# Fitting an antibody to a domain of alpha-tectorin

How does an antibody grip a surface where oily rings lie beside charged side chains? Burying a ring is usually favorable, but burying a charge without a partner is costly. Our target, a domain of alpha-tectorin (UniProt Q9YH85), poses this problem across its strands and loops.

Target sequence: ASCIVSGYGHYLTFDGFSFDFQSSCALVLCTTIHGACERSDTFPTFTVTVTAKNEDRDTSLACVVKQVEVEVFNYYIVIHRAYKYTVMINNERLYLPLKLGQGKVNIFAFGFHIVVETDFGLKVVYDWKTFLSVTIPRSFQNLTYGLCGRYNGNPDDDLVAAGGTPRFGVTDFVQSWAKRDTFCR

Starting antibody Fv: VH: QVQLVQSGAEVKKPGSSVKVSCKASGGTFSSYFMSWVRQAPGQGLEWIGGIIPIFDTANYNAKFQGRVTITVDKSTTTAYMELSSLRSEDTAVYFCARESGDEYYYGMDVWGQGTTVTVSS VL: DIQMTQSPSSLSASVGDRVTITCKASQSIYSYVAWYQQKPGKAPKFLIYDASSLQSGVPDRFSGSGSGTDFTLTISSLQPEDFATYFCQQSYDSPYTFGQGTKLEIK

Binder residues carry H: for the heavy chain or L: for the light, and target residues have no prefix. Numbering runs sequentially along each chain. Structures and outcomes are computed rather than measured, each change in binding reflecting how a structure prediction model rates that variant's interface.

Each candidate is made from the template, the best design so far. We begin with an antibody that the model cannot place reliably on the target.

## 1. H:I52M and L:Y32L

What happens with a flexible methionine in CDR-H2 and a leucine replacing a ring in CDR-L1?

Result: Predicted binding stays just as poor. Neither design has a trustworthy pose, so we have no contacts to compare, and the template stands.

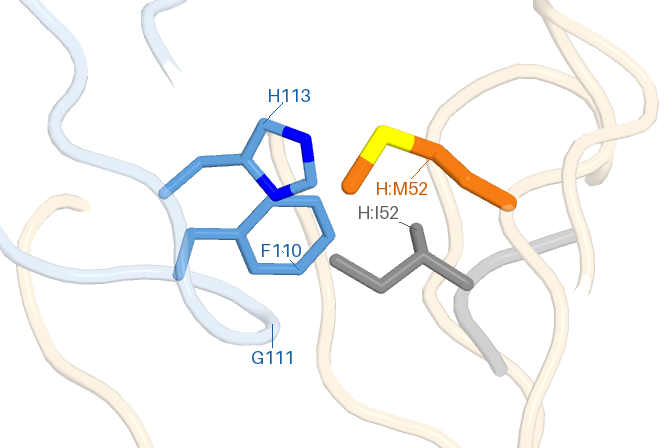
H:I52M, with the old side chain in gray, the new one in orange and target residues F110, G111 and H113 in blue. These views use one predicted model apiece and draw its polar contacts as dashes; the text goes by what most predictions agree on, which may be fewer bonds.

## 2. H:D102R and H:Y106W

Suppose we reverse a charge and enlarge a ring, both in CDR-H3?

Result: This is an equally poor predicted binder. Its position on the target remains uncertain, and neither mutation is kept.

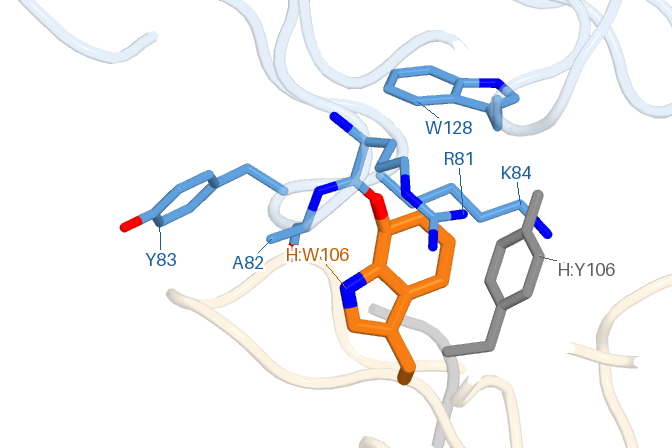
H:Y106W with target residues R81, Y83, K84 and W128.

## 3. H:F33L and L:D50A

What about removing a ring from CDR-H1 and an acid from CDR-L2?

Result: Computed binding is no better and no worse. With no dependable pose to interpret, we stay with the starting antibody.

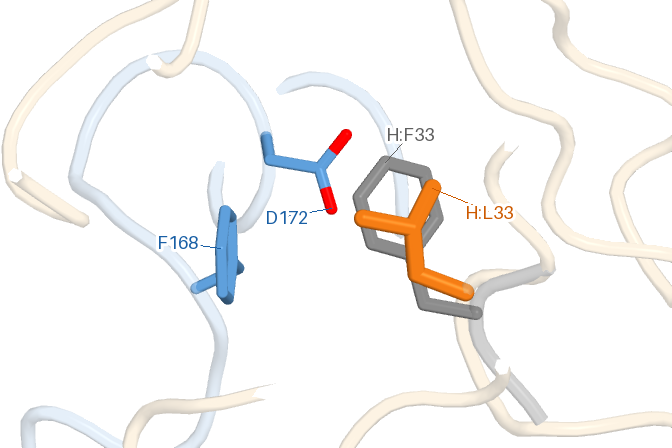
H:F33L with target residues F168 and D172.

## 4. H:T57Y and H:D102R

How does the CDR-H3 arginine fare when paired with a tyrosine in CDR-H2?

Result: The pair is predicted to strengthen binding and becomes the template. A credible pose appears, with H:Y57 resting against F131, while H:R102 makes no consistent contact. Tyrosine plausibly offers that phenylalanine a broader face than threonine can, but it is never tested alone, so the credit stays shared.

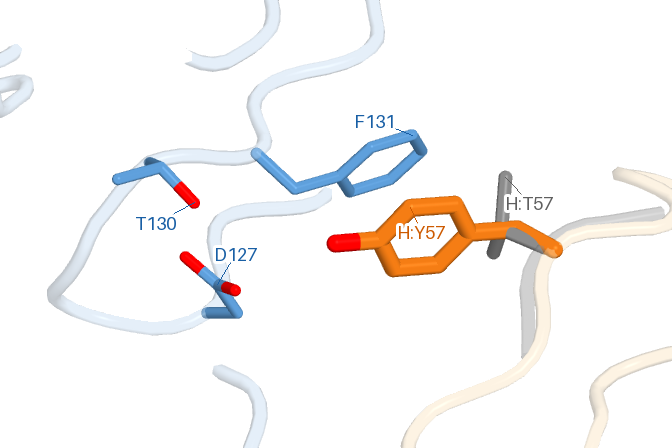
H:T57Y with target residues D127, T130 and F131.

## 5. H:I54E, H:E103S and L:S94N

What if we add an acid to CDR-H2, remove one from CDR-H3 and put an asparagine in CDR-L3?

Result: Computed binding goes up, and all three mutations carry forward. H:E54 forms a salt bridge with K123, where isoleucine has no lasting partner. H:S103 grazes F108, unlike the glutamate it replaces. L:N94 keeps the serine's packing against F112 but loses a backbone hydrogen bond to K129. The new charge pair is an appealing explanation, though not an isolated one.

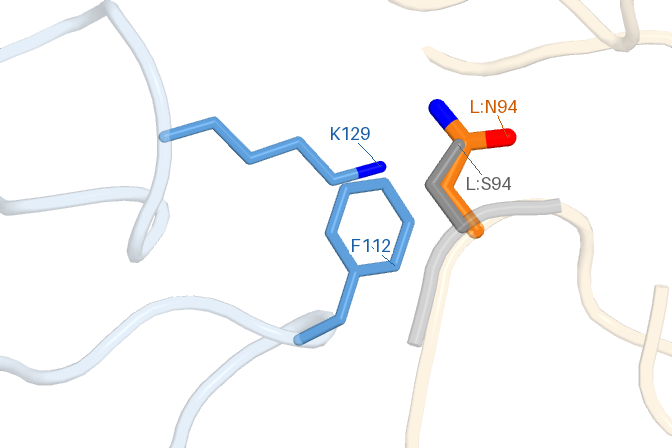
L:S94N with target residues F112 and K129.

## 6. H:Y105I

Does it matter whether this CDR-H3 side chain is aromatic or branched?

Result: Predicted binding hardly moves, so the template stays. The tyrosine's light touch on A109 disappears, as does the packing of H:N59 against F112. H:R102 gains a salt bridge with E117 but also nears the positive K123. These changes may roughly cancel.

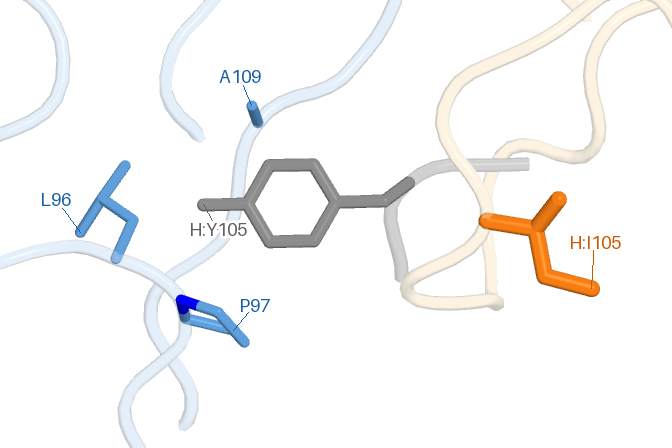
H:Y105I with target residues L96, P97 and A109.

## 7. H:D56G and L:Y30D

What follows when CDR-H2 trades an aspartate for glycine and CDR-L1 trades a tyrosine for aspartate?

Result: The predicted effect is about neutral, and the pair is set aside. Neither residue at H:56 engages the target. L:Y30 lies against Y95, a contact that aspartate gives up. Elsewhere, H:Y57 reaches H113, but packing is lost between H:N59 and F112, H:Y104 and P97, and L:Y92 and K84.

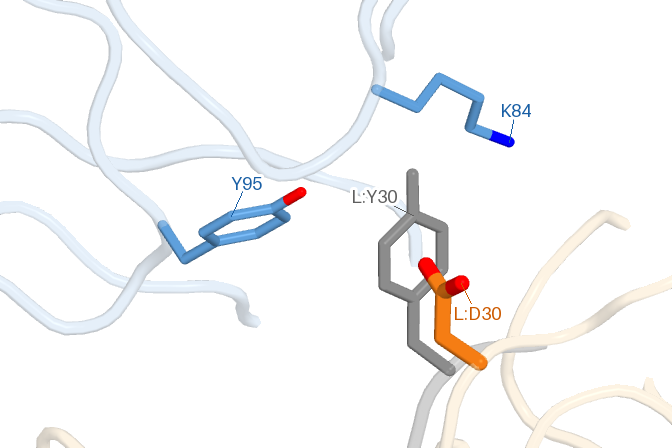
L:Y30D with target residues K84 and Y95.

## 8. L:Y30D

And what does the light-chain mutation do alone?

Result: Computed binding stays about level, leaving the template unchanged. The contacts with Y95 and P97 vanish again, while H:Y105 gains a main-chain hydrogen bond with A109. We can infer that packing a ring against Y95 is dispensable, or readily compensated.

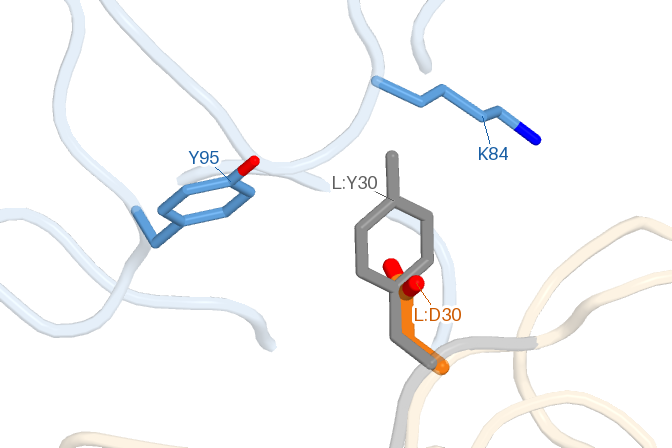
L:Y30D on its own, with target residues K84 and Y95.

## 9. H:G27Y

What do you expect when a CDR-H1 glycine becomes a tyrosine?

Result: The mutation is predicted to weaken binding sharply, and it is not kept. H:G27 has no regular contact with the target, yet the mutant can no longer be placed reliably. The contacts do not explain this, though losing glycine might alter the loop's shape in this template.

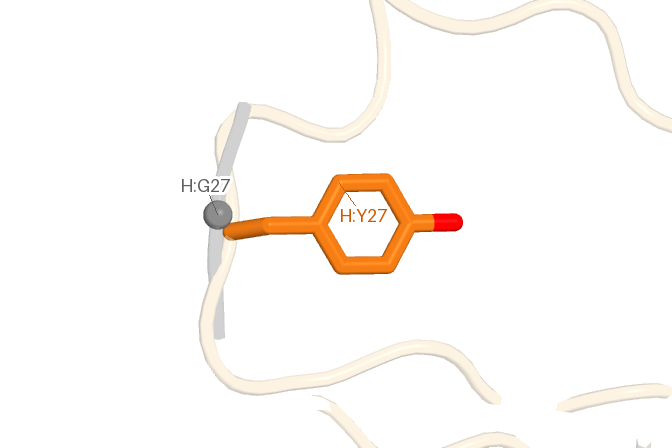
H:G27Y, with no target residue close enough to draw.

## 10. H:Y105P and H:Y106A

Suppose two neighboring CDR-H3 tyrosines give way to proline and alanine?

Result: This candidate is a better predicted binder and takes over as the template. H:P105 sits against Y85, whereas the tyrosine only brushes A109. Position H:106 has no steady partner before or after.

The whole pose shifts. H:I52 meets G111, and H:E54 meets F110 while approaching the like-charged E117. Meanwhile H:F33 leaves F110 and L:Y30 leaves Y95. A slimmer, stiffer loop may seat more easily, but this comparison cannot separate the two mutations.

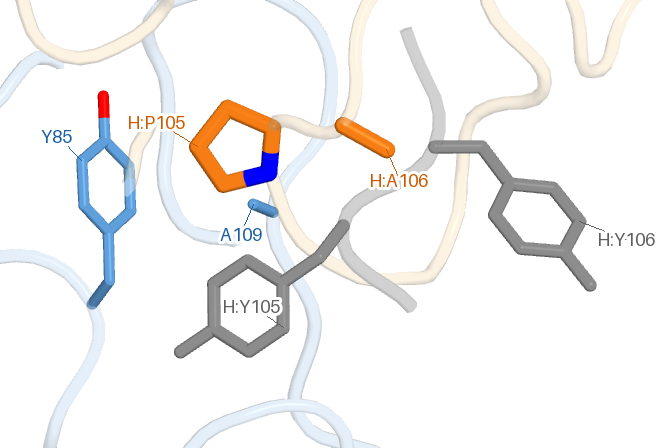
H:Y105P and H:Y106A with target residues Y85 and A109, the old binder overlaid on the new pose.

## 11. H:G27Y, H:D56G, L:Y30D and L:D50A

How do four mutations we have already met behave together on this template?

Result: Together they are predicted to boost binding, and all four enter the template. None of the replaced residues has a consistent target contact, and among the new ones only L:D30 even skims the target, at Y95. H:F33 regains F110, while H:I52 lets go of G111 and H:E54 of F110.

These contacts offer little explanation. Notice, however, that H:G27Y, so damaging in candidate 9, is tolerated here. A mutation's effect can depend on the rest of the sequence.

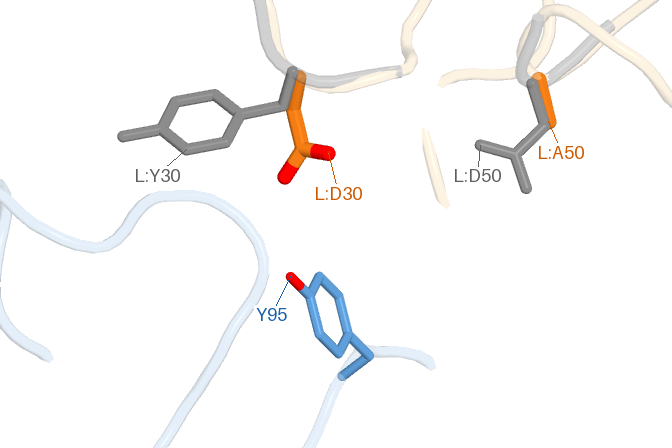
L:Y30D and L:D50A with target residue Y95.

## 12. H:S103V and H:A106Y

What if CDR-H3 takes a valine in place of serine and gets one tyrosine back?

Result: Computed binding goes down, so the template holds. H:S103 shares a backbone-to-backbone hydrogen bond with A109, which valine exchanges for glancing contacts with P97, F108 and A109. H:Y106, like the alanine, finds no stable partner, and L:Y92 loses its packing against K84. The missing hydrogen bond may matter, but either mutation could be responsible.

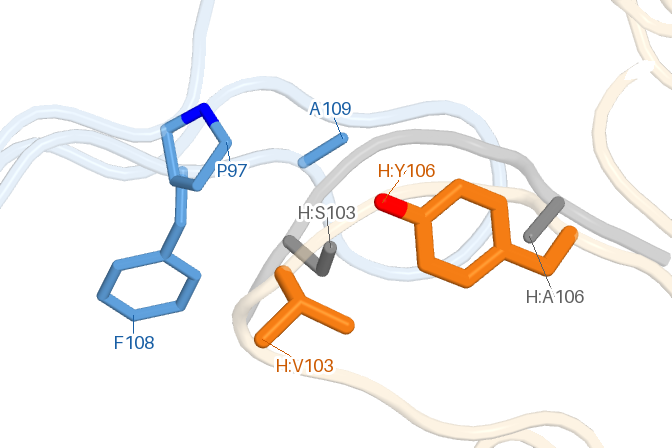
H:S103V and H:A106Y with target residues P97, F108 and A109.

## 13. H:A106Y

What does that tyrosine do with the serine left in place?

Result: Alone, it is predicted to diminish binding, and alanine stays. Neither residue contacts the target consistently. H:Y57 loses H113, although H:Y104 gains a hydrogen bond to the L96 backbone, and K129 gains a salt bridge with L:D93 and a backbone hydrogen bond with L:N94. Extra polar contacts thus guarantee nothing. The cost is probably indirect, perhaps arising from how the loop accommodates a large ring.

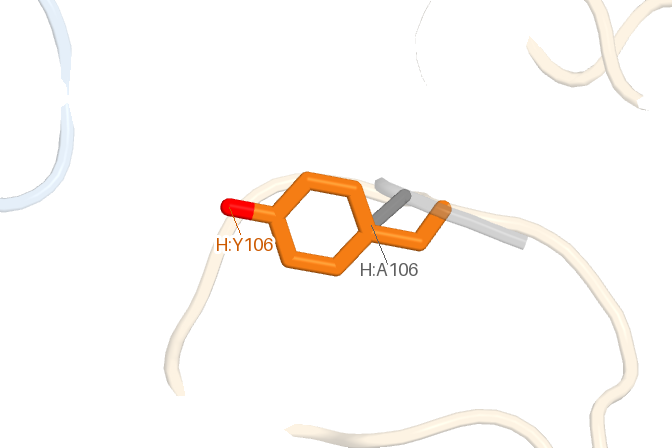
H:A106Y, with no target residue near enough to show.

## 14. H:S100P, H:A106Y and H:G107Y

Does the same tyrosine behave differently with a proline and another tyrosine added to CDR-H3?

Result: The predicted effect is negative, and the template is retained. H:Y106 now nestles against Y85 and A109, while H:100 and H:107 still lack steady contacts. H:Y57 moves from H113 to S133, and both H:R102 and H:S103 lose their backbone hydrogen bonds with A109. The new packing seemingly fails to repay those losses.

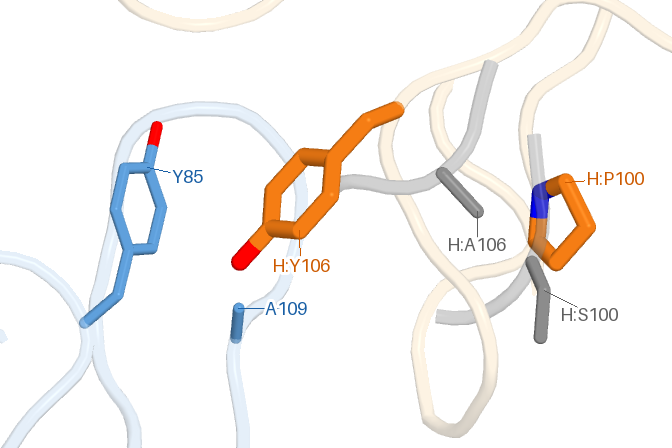
H:A106Y and H:S100P with target residues Y85 and A109.

## What does this target want?

The best design is candidate 11, a far better predicted binder than the start, although its modelled interface is only moderately certain. It accumulates the mutations of candidates 4, 5, 10 and 11.

Final sequence: VH: QVQLVQSGAEVKKPGSSVKVSCKASGYTFSSYFMSWVRQAPGQGLEWIGGIIPEFGYANYNAKFQGRVTITVDKSTTTAYMELSSLRSEDTAVYFCARESGRSYPAGMDVWGQGTTVTVSS VL: DIQMTQSPSSLSASVGDRVTITCKASQSIDSYVAWYQQKPGKAPKFLIYAASSLQSGVPDRFSGSGSGTDFTLTISSLQPEDFATYFCQQSYDNPYTFGQGTKLEIK

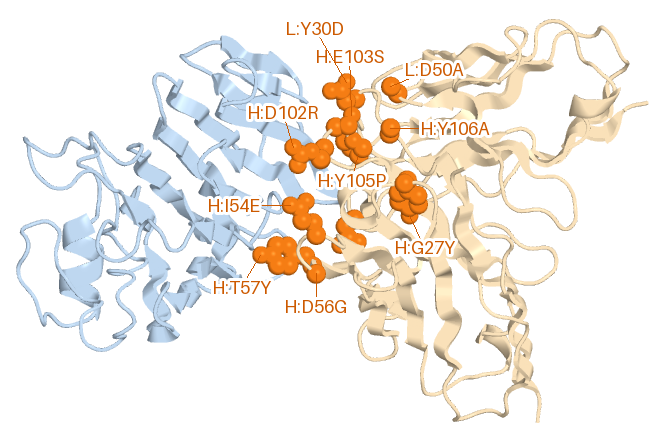
The final complex, with the target in pale blue, the binder in pale orange and side chains that differ from the start as orange spheres.

The predictions favor a largely aromatic cover for the target's hydrophobic surface. H:F33, framework residue H:W47 and L:Y96 gather around F112, helped by H:N59 and L:N94. H:I52 covers F110 and H113, H:F55 lies over V115 and V125, and H:Y57 spans H113, V125 and F131. H:P105, L:Y32 and L:Y92 meet Y85.

They also favor matched charges, with H:E54 pairing with K123, L:D93 with K84 and H:R102 with E117. In CDR-H3, H:R102 lies against F108 and F110, and both it and the small H:S103 bond backbone to backbone with A109. Most of these roles are read from the model rather than tested singly.

The clearest single preference is for alanine over tyrosine at H:106. The predictions argue against adding bulk there, against CDR-H3 changes that disturb the pairing with A109, and against assuming that a mutation away from the interface, such as H:G27Y, behaves alike in every template.